A binder for this site on a Streptomyces barstar family protein has to reconcile two kinds of chemistry. The target's helices present greasy side chains (W53, L57, V101, L104, I105) among polar and charged ones (N54, D58, R61, N97, E108), so covering the first group means accommodating the second. All structures and binding effects here were computed, not measured.

The target sequence: MTSTTSWIRPLTEAAAGLPTRGEVRGSRCRTSQDLFAEWAAGLGFPDHFGHNWNAFLDCLRDTVPPVAPTSPGDRAAPPTAVVVREAGDLLTDEPDNALTVLALILAEAADAGSDEPRLLLLLDDTPARLAHLSHRMTRAGGPPISSRTPA

The starting design, a 93-residue minibinder: GRISIRALEFAINHPDDFEELAEEFDLDDEQRRILRDLAKAFSPDQKGIIIRKAERELRRLKGGPDPDELLFAIKFAGEDGEEFELEIYADPN

Backbone model:
Amino acid sequence: MTSTTSWIRPLTEAAAGLPTRGEVRGSRCRTSQDLFAEWAAGLGFPDHFGHNWNAFLDCLRDTVPPVAPTSPGDRAAPPTAVVVREAGDLLTDEPDNALTVLALILAEAADAGSDEPRLLLLLDDTPARLAHLSHRMTRAGGPPISSRTPA
Amino acid sequence: GRISIRALEFAINHPDDFEELAEEFDLDDEQRRILRDLAKAFSPDQKGIIIRKAERELRRLKGGPDPDELLFAIKFAGEDGEEFELEIYADPN
């Protein structure tokens, strides 16, 4: 069965000209607290953002635009694309279970059961480091990092 | 192991009452072990994310909950590196 979770993929496979919402650096996301700060800066979370996982989910969901226009004639918003540089460093200084929590949050924001995800996470790192991150994601219950559209 | 969303919610929100809760929901030894390890594996903030995910999946059921319906599954590492998979399902009507 083909995967419906194409919301996470290597940056090298992003569509040309795809606008990005923001950029974060995985080497500044090795702990949860560093991740909260880096994502808040990279995505422009509001000043009242509390640095915790529940607040992170709330702010991330507010950043991702609605799937459908709110009234007739409105244009549907494009998907939100976030670039993660040095992605292999994500949460490497946390117990593995922190990556599980991040994966749950990202999948919810992406609406991962949809053919048209609302969040695209575009990962920049070497192929070997992305393969290692993919194994960490799979052990954490997240999807493998896809390098192709589903068959 | 499988548990209902109600049992998961009680286990996360009432850690001091775990044995009473295990009896109320008729948890078997495997369910008890997995829930204890889950409670150790995640901080309270992180456990809130797990509950929110379960509640969101339950709300997506249009005709009401089917007690055999899987809401979602979570994989996590226990204290000694053992890997667990816990499946959360809707409560019976």

It faced the site mainly with helix 4 and strand 2. A script chose the mutations, building each candidate on the best design so far, the working design.

## Candidate 1: Q46W+I49T+K75E

In the binder, Q46 lay against target W53 and V101, I49 nestled among the greasy side chains and N54, and K75 touched target G141. Following these mutations, the binder was predicted to bind far more weakly, and they were dropped. The variant could not be placed reliably on the target. A polar threonine may have suited the greasy patch poorly, but any of the three could have been responsible.

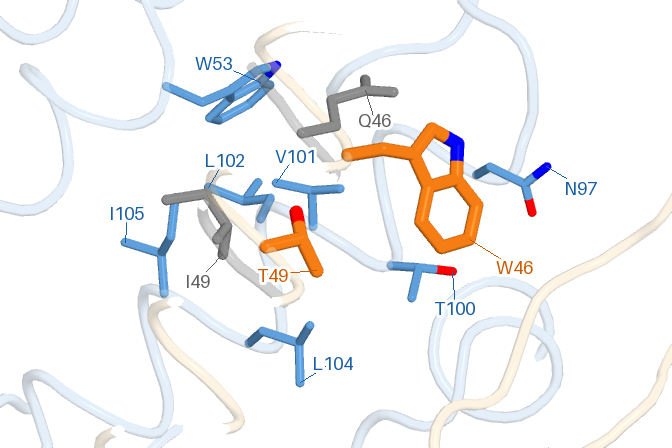
I49T and Q46W overlaid on the earlier pose near target W53, V101 and I105, with old side chains gray, new ones orange and target residues blue. These views use one predicted model apiece and draw its polar contacts as dashes; the text goes by what most predictions agree on, which may be fewer bonds.

## Candidate 2: D45R+Q46L+R52P

Binder D45 and R52 both hydrogen-bonded to target N54, R52 also formed a salt bridge with target D58, and Q46 touched target W53 and V101. Checked in silico, this looked like a major downgrade and was discarded. No dependable bound arrangement emerged. Losing both partners of N54 was a plausible cause, as was putting proline inside a helix.

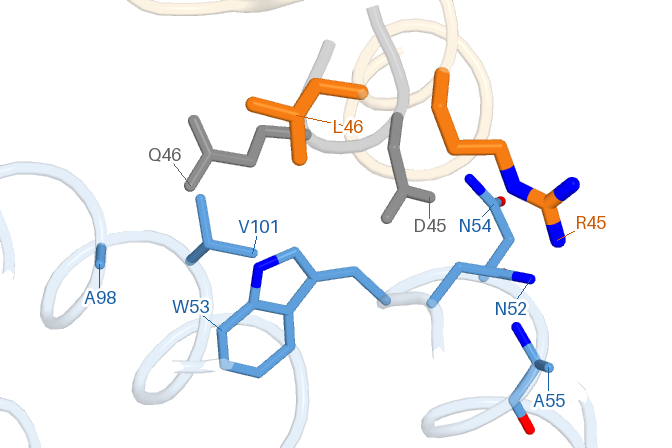
D45R and Q46L overlaid on the earlier pose, near target N52, W53, N54 and V101.

## Candidate 3: I49V

Binder I49, on helix 4, touched target W53, N54, L57, V101, L104 and I105. Against the working design, the predicted advantage went to the variant, and I49V was carried forward. Valine kept those contacts except for L57 and L104, while binder F72 now reached target L104. Being one carbon smaller but still hydrophobic, valine may have let the surrounding surfaces settle together better.

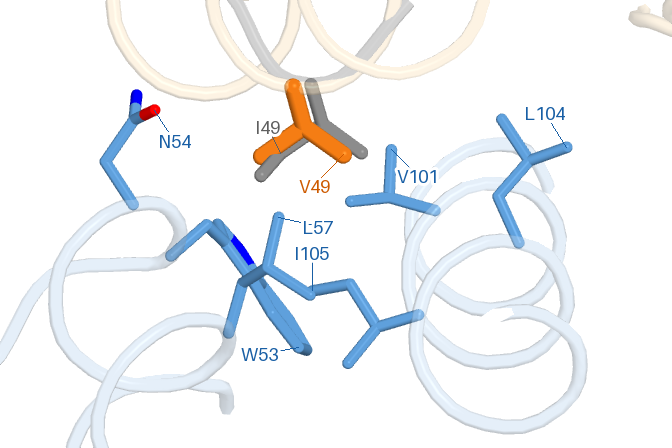
I49V among target W53, N54, L57, V101, L104 and I105.

## Candidate 4: E57Q

Binder E57, also on helix 4, sat near the similarly negative E108 of the target. The modelled hold after E57Q was neither tighter nor looser, so glutamate stayed. Glutamine made no lasting target contact. Any repulsion it relieved was probably minor, as is common for charges exposed to water.

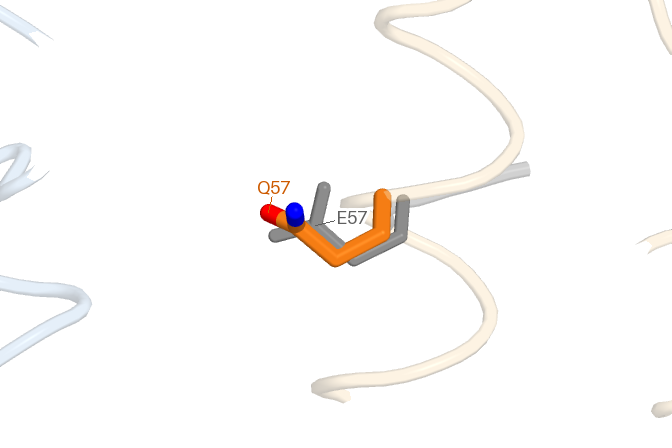
E57Q, with no target residue close enough to be drawn.

## Candidate 5: K53I+L70P+A77T

Binder K53 only grazed target E108, L70 sat in a loop without steady target contact, and the backbone of A77 hydrogen-bonded to target N97. Following these mutations, the binder was predicted to bind more strongly, and all three joined the working design.

The new I53 packed against target L104 and I105. Binder P70 stayed clear of the target, T77 kept the backbone bond, and I74 eased away from target T100. Extra hydrophobic coverage by I53 was the most natural explanation, though that mutation was not tested alone.

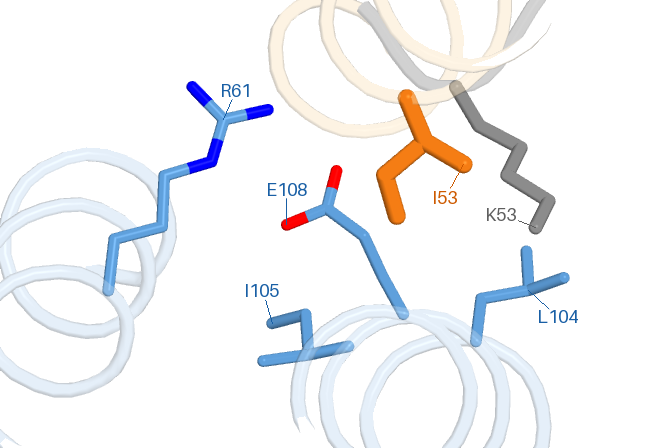
K53I beside target R61, L104, I105 and E108.

## Candidate 6: T77V

Binder T77, on strand 2, held target N97 through its backbone. Checked in silico, T77V looked like a wash, and threonine was retained. Valine, similar in shape but lacking the hydroxyl, made the same backbone bond, suggesting that the hydroxyl added little.

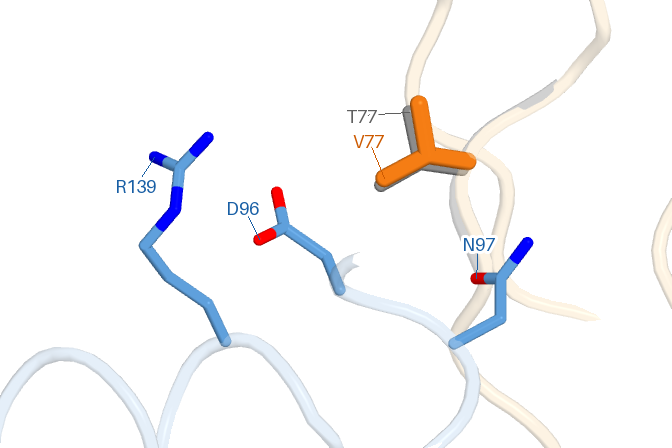
T77V near target D96, N97 and R139.

## Candidate 7: F42H+R56Y+K75N

The binder's loop residue F42 covered target N97, T100 and V101, and R56 formed a salt bridge with target E108. Binder K75 by now touched target R139 and G141, with a backbone hydrogen bond to T100. The predicted advantage lay with the working design, which stood.

Histidine reached only N97. Tyrosine rested against target R61 and E108 without a salt bridge, though binder R60 formed one with E108. Asparagine kept the backbone bond but traded R139 for A140. Binder I53 also slipped off target I105, so thinner hydrophobic coverage may have been the cost.

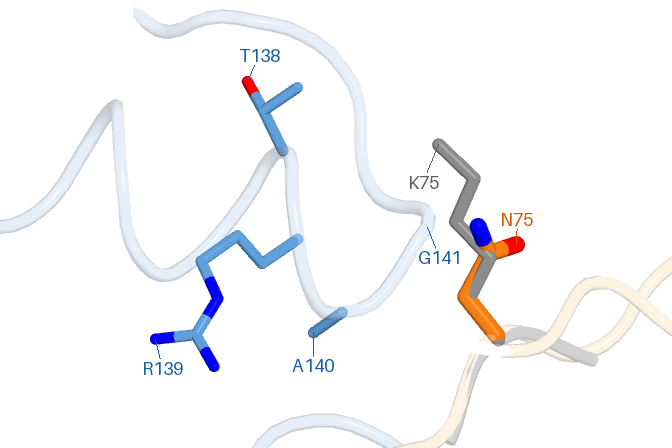
K75N beside target T138, R139, A140 and G141.

## Candidate 8: A41F+Q46E+F76V

Binder A41, on helix 3, made a backbone hydrogen bond to target N97. Binder Q46 lay against target W53 and V101, and F76 brushed target N97 and T100. The computed hold became much looser, and the set was rejected.

F41 lost the bond and, like V76, only skimmed N97. E46 kept the old contacts but brought a charge against greasy surface, where shedding water is costly. Either change could have contributed, as could shrinking residue 76.

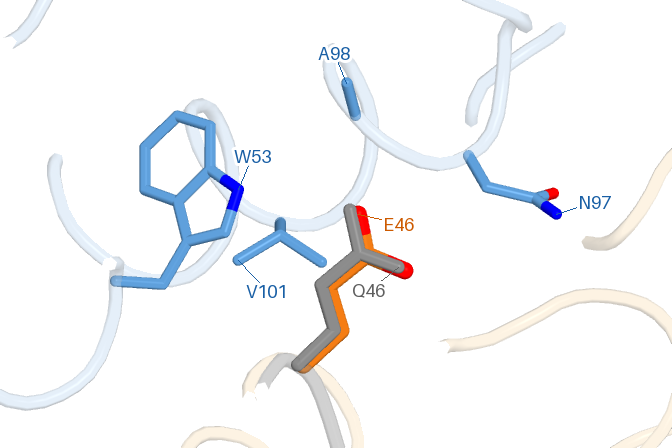
Q46E near target W53, N97, A98 and V101.

## Candidate 9: Q46W+K75H+E83W

Binder Q46 touched target W53 and V101, K75 contacted target T100, R139 and G141, and E83 on strand 3 formed a salt bridge with R139. Following these mutations, weaker binding was predicted, so none was kept.

W46 touched V101 but no longer W53. H75 preserved the backbone bond to T100 while shifting from R139 to A140. W83 lay against R139 and hydrogen-bonded to its backbone, but could not pair with its charge. The larger rings apparently did not repay the lost interactions.

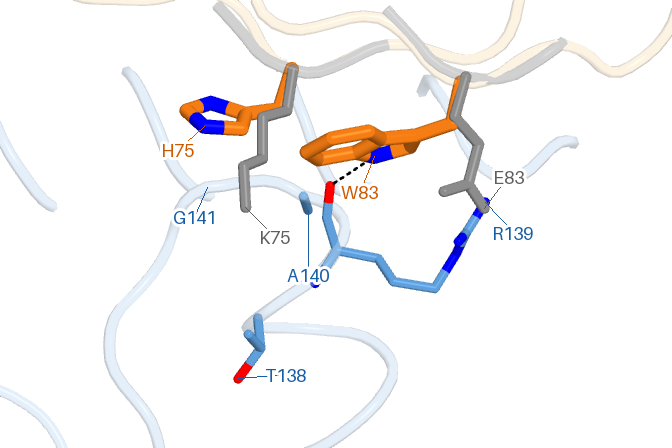
K75H and E83W beside target T138, R139, A140 and G141.

## Candidate 10: T77A

This mutation restored the starting residue where binder T77 made its backbone bond to target N97. Checked in silico, it made no real difference, and the working design kept threonine. Alanine made the same bond. With three side chains performing alike here, the gain in candidate 5 probably came from K53I, L70P or both.

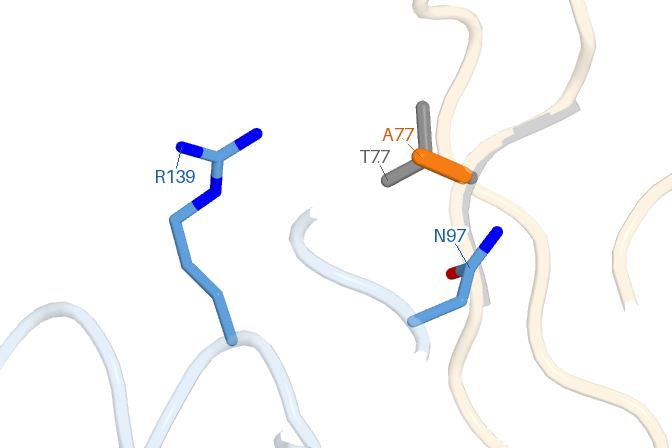
T77A near target N97 and R139.

## Candidate 11: D45S+V49I+I74A

Binder D45 touched target N52 and hydrogen-bonded to W53 and N54. Binder V49 sat on the greasy patch, and I74 grazed target T100. The prediction favored the working design by a wide margin, and it was left unchanged.

Neither S45 nor A74 kept a steady contact. I49 regained target L57 but lost V101, while binder I53 lost target I105 and K75 lost its bond to target T100. The return to isoleucine probably cost something, given candidate 3, and the vanished aspartate network may have cost more.

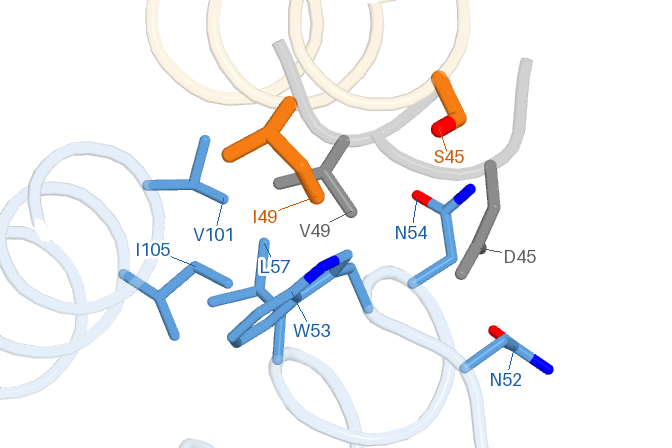
V49I and D45S near target N52, W53, N54, L57, V101 and I105.

## Candidate 12: A41F

Binder A41, whose backbone bonded to target N97, was now mutated alone. The modelled hold was looser, and alanine stayed. Phenylalanine kept that bond and packed against N97, but binder T77 lost its own bond to the same residue. The ring may have disturbed the fit around N97. The drop was smaller than in candidate 8, suggesting that Q46E or F76V had added to the damage there.

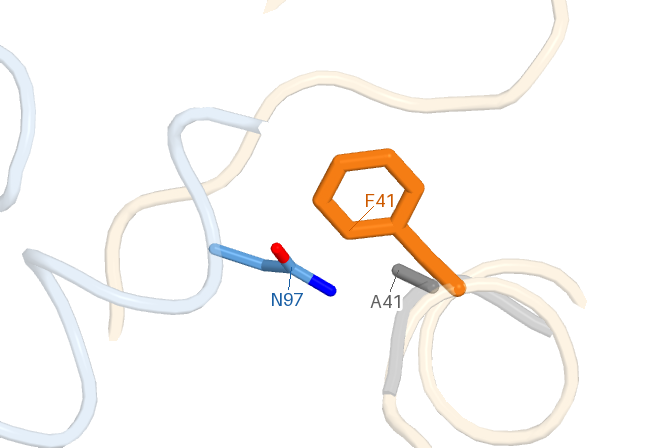
A41F beside target N97.

## Candidate 13: D45Y+R56N+F76H

Binder D45 hydrogen-bonded to target W53 and N54, R56 paired with target E108, and F76 lightly touched target N97 and T100. Following these mutations, predicted binding was far weaker, and they were set aside. The modelling found no trustworthy placement, leaving no new contacts to inspect. Every replacement of D45 had now accompanied a large loss, though always alongside other mutations.

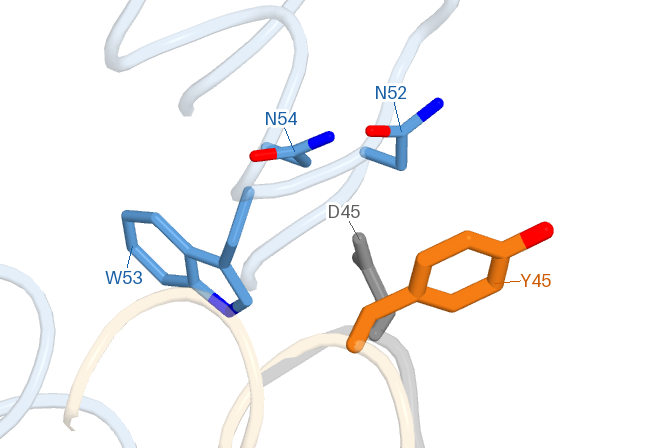
D45Y overlaid on the earlier pose, near target N52, W53 and N54.

## Candidate 14: Q46F+G48A+I53R

Along binder helix 4, Q46 touched target W53 and V101, G48 grazed target N54, and I53 covered target L104 and I105. Checked in silico, the trio looked like a steep downgrade and was not adopted.

F46 exchanged target W53 for L104, and A48 still only brushed N54. Binder R53 left the greasy pair for a salt bridge with target E108. Binder D45 and R52 each lost a hydrogen bond to target N54. One new charge pair seemingly could not offset the lost packing and bonds.

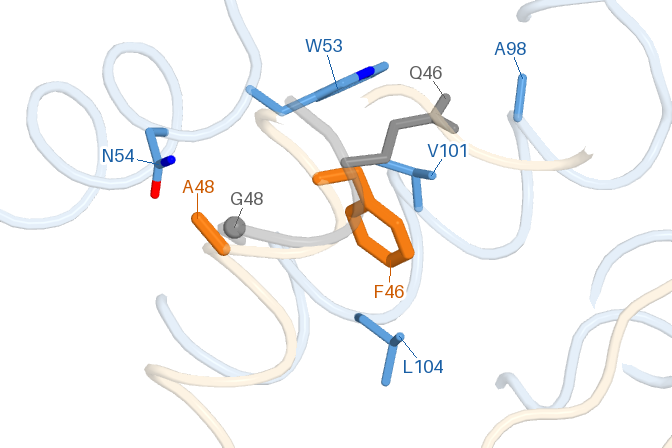
Q46F and G48A near target W53, N54, A98, V101 and L104.

## Candidate 15: F72D+F76V+E83R

On the binder's strands, F72 packed against target L104, F76 skimmed target N97 and T100, and E83 paired with target R139. The predicted advantage went heavily to the working design, so these mutations were discarded.

D72 made no steady contact, and V76 just brushed N97. R83 hydrogen-bonded to the backbone of R139 but set two positive charges side by side. Lost packing and charge repulsion were both plausible causes, and replacing two strand phenylalanines may also have unsettled the binder's fold.

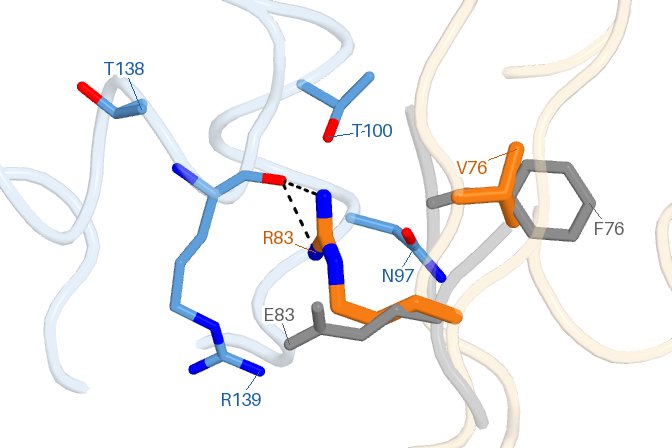
E83R and F76V near target N97, T100, T138 and R139.

## What this target wants

The best design was candidate 5, carrying I49V+K53I+L70P+A77T. It was predicted to bind far better than the start, with a confidently modelled interface.

Its sequence: GRISIRALEFAINHPDDFEELAEEFDLDDEQRRILRDLAKAFSPDQKGVIIRIAERELRRLKGGPDPDEPLFAIKFTGEDGEEFELEIYADPN

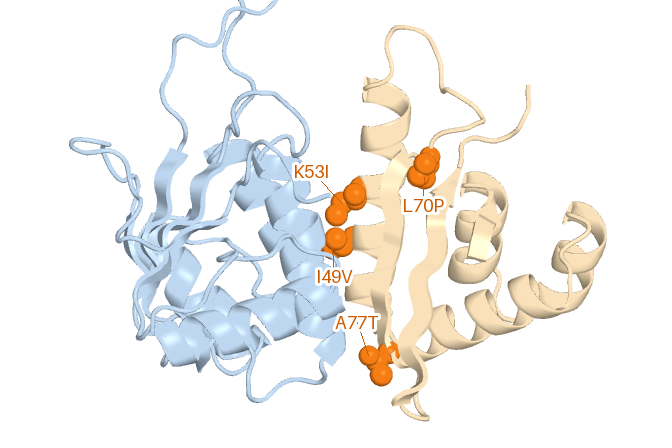
The final complex, with the target pale blue, the binder pale orange and side chains that differ from the start as orange spheres.

The predictions favor compact hydrophobic side chains on binder helix 4: valine at 49 against target W53, V101 and I105, and probably isoleucine at 53 against L104 and I105. Binder F42 and F72 extended that coverage to target V101 and L104, respectively.

Around this center, they favor keeping matched polar partners: binder D45 and R52 at target N54, and salt bridges from binder R52, R56, R60 and E83 to target D58, E108, D111 and R139, respectively. Glutamine at binder 46 was never bettered. These preferences are less certain, since they rest on modelled contacts and grouped mutations.

Binder positions 41, 75 and 77 supplied backbone hydrogen bonds to target N97 and T100. Position 77 accepted alanine, threonine or valine, whereas 41 did better with alanine than with a bulky ring, and 75 fared best in designs retaining lysine. The predictions also argue against replacing binder D45, putting charges on the greasy patch, or facing target R139 with another arginine.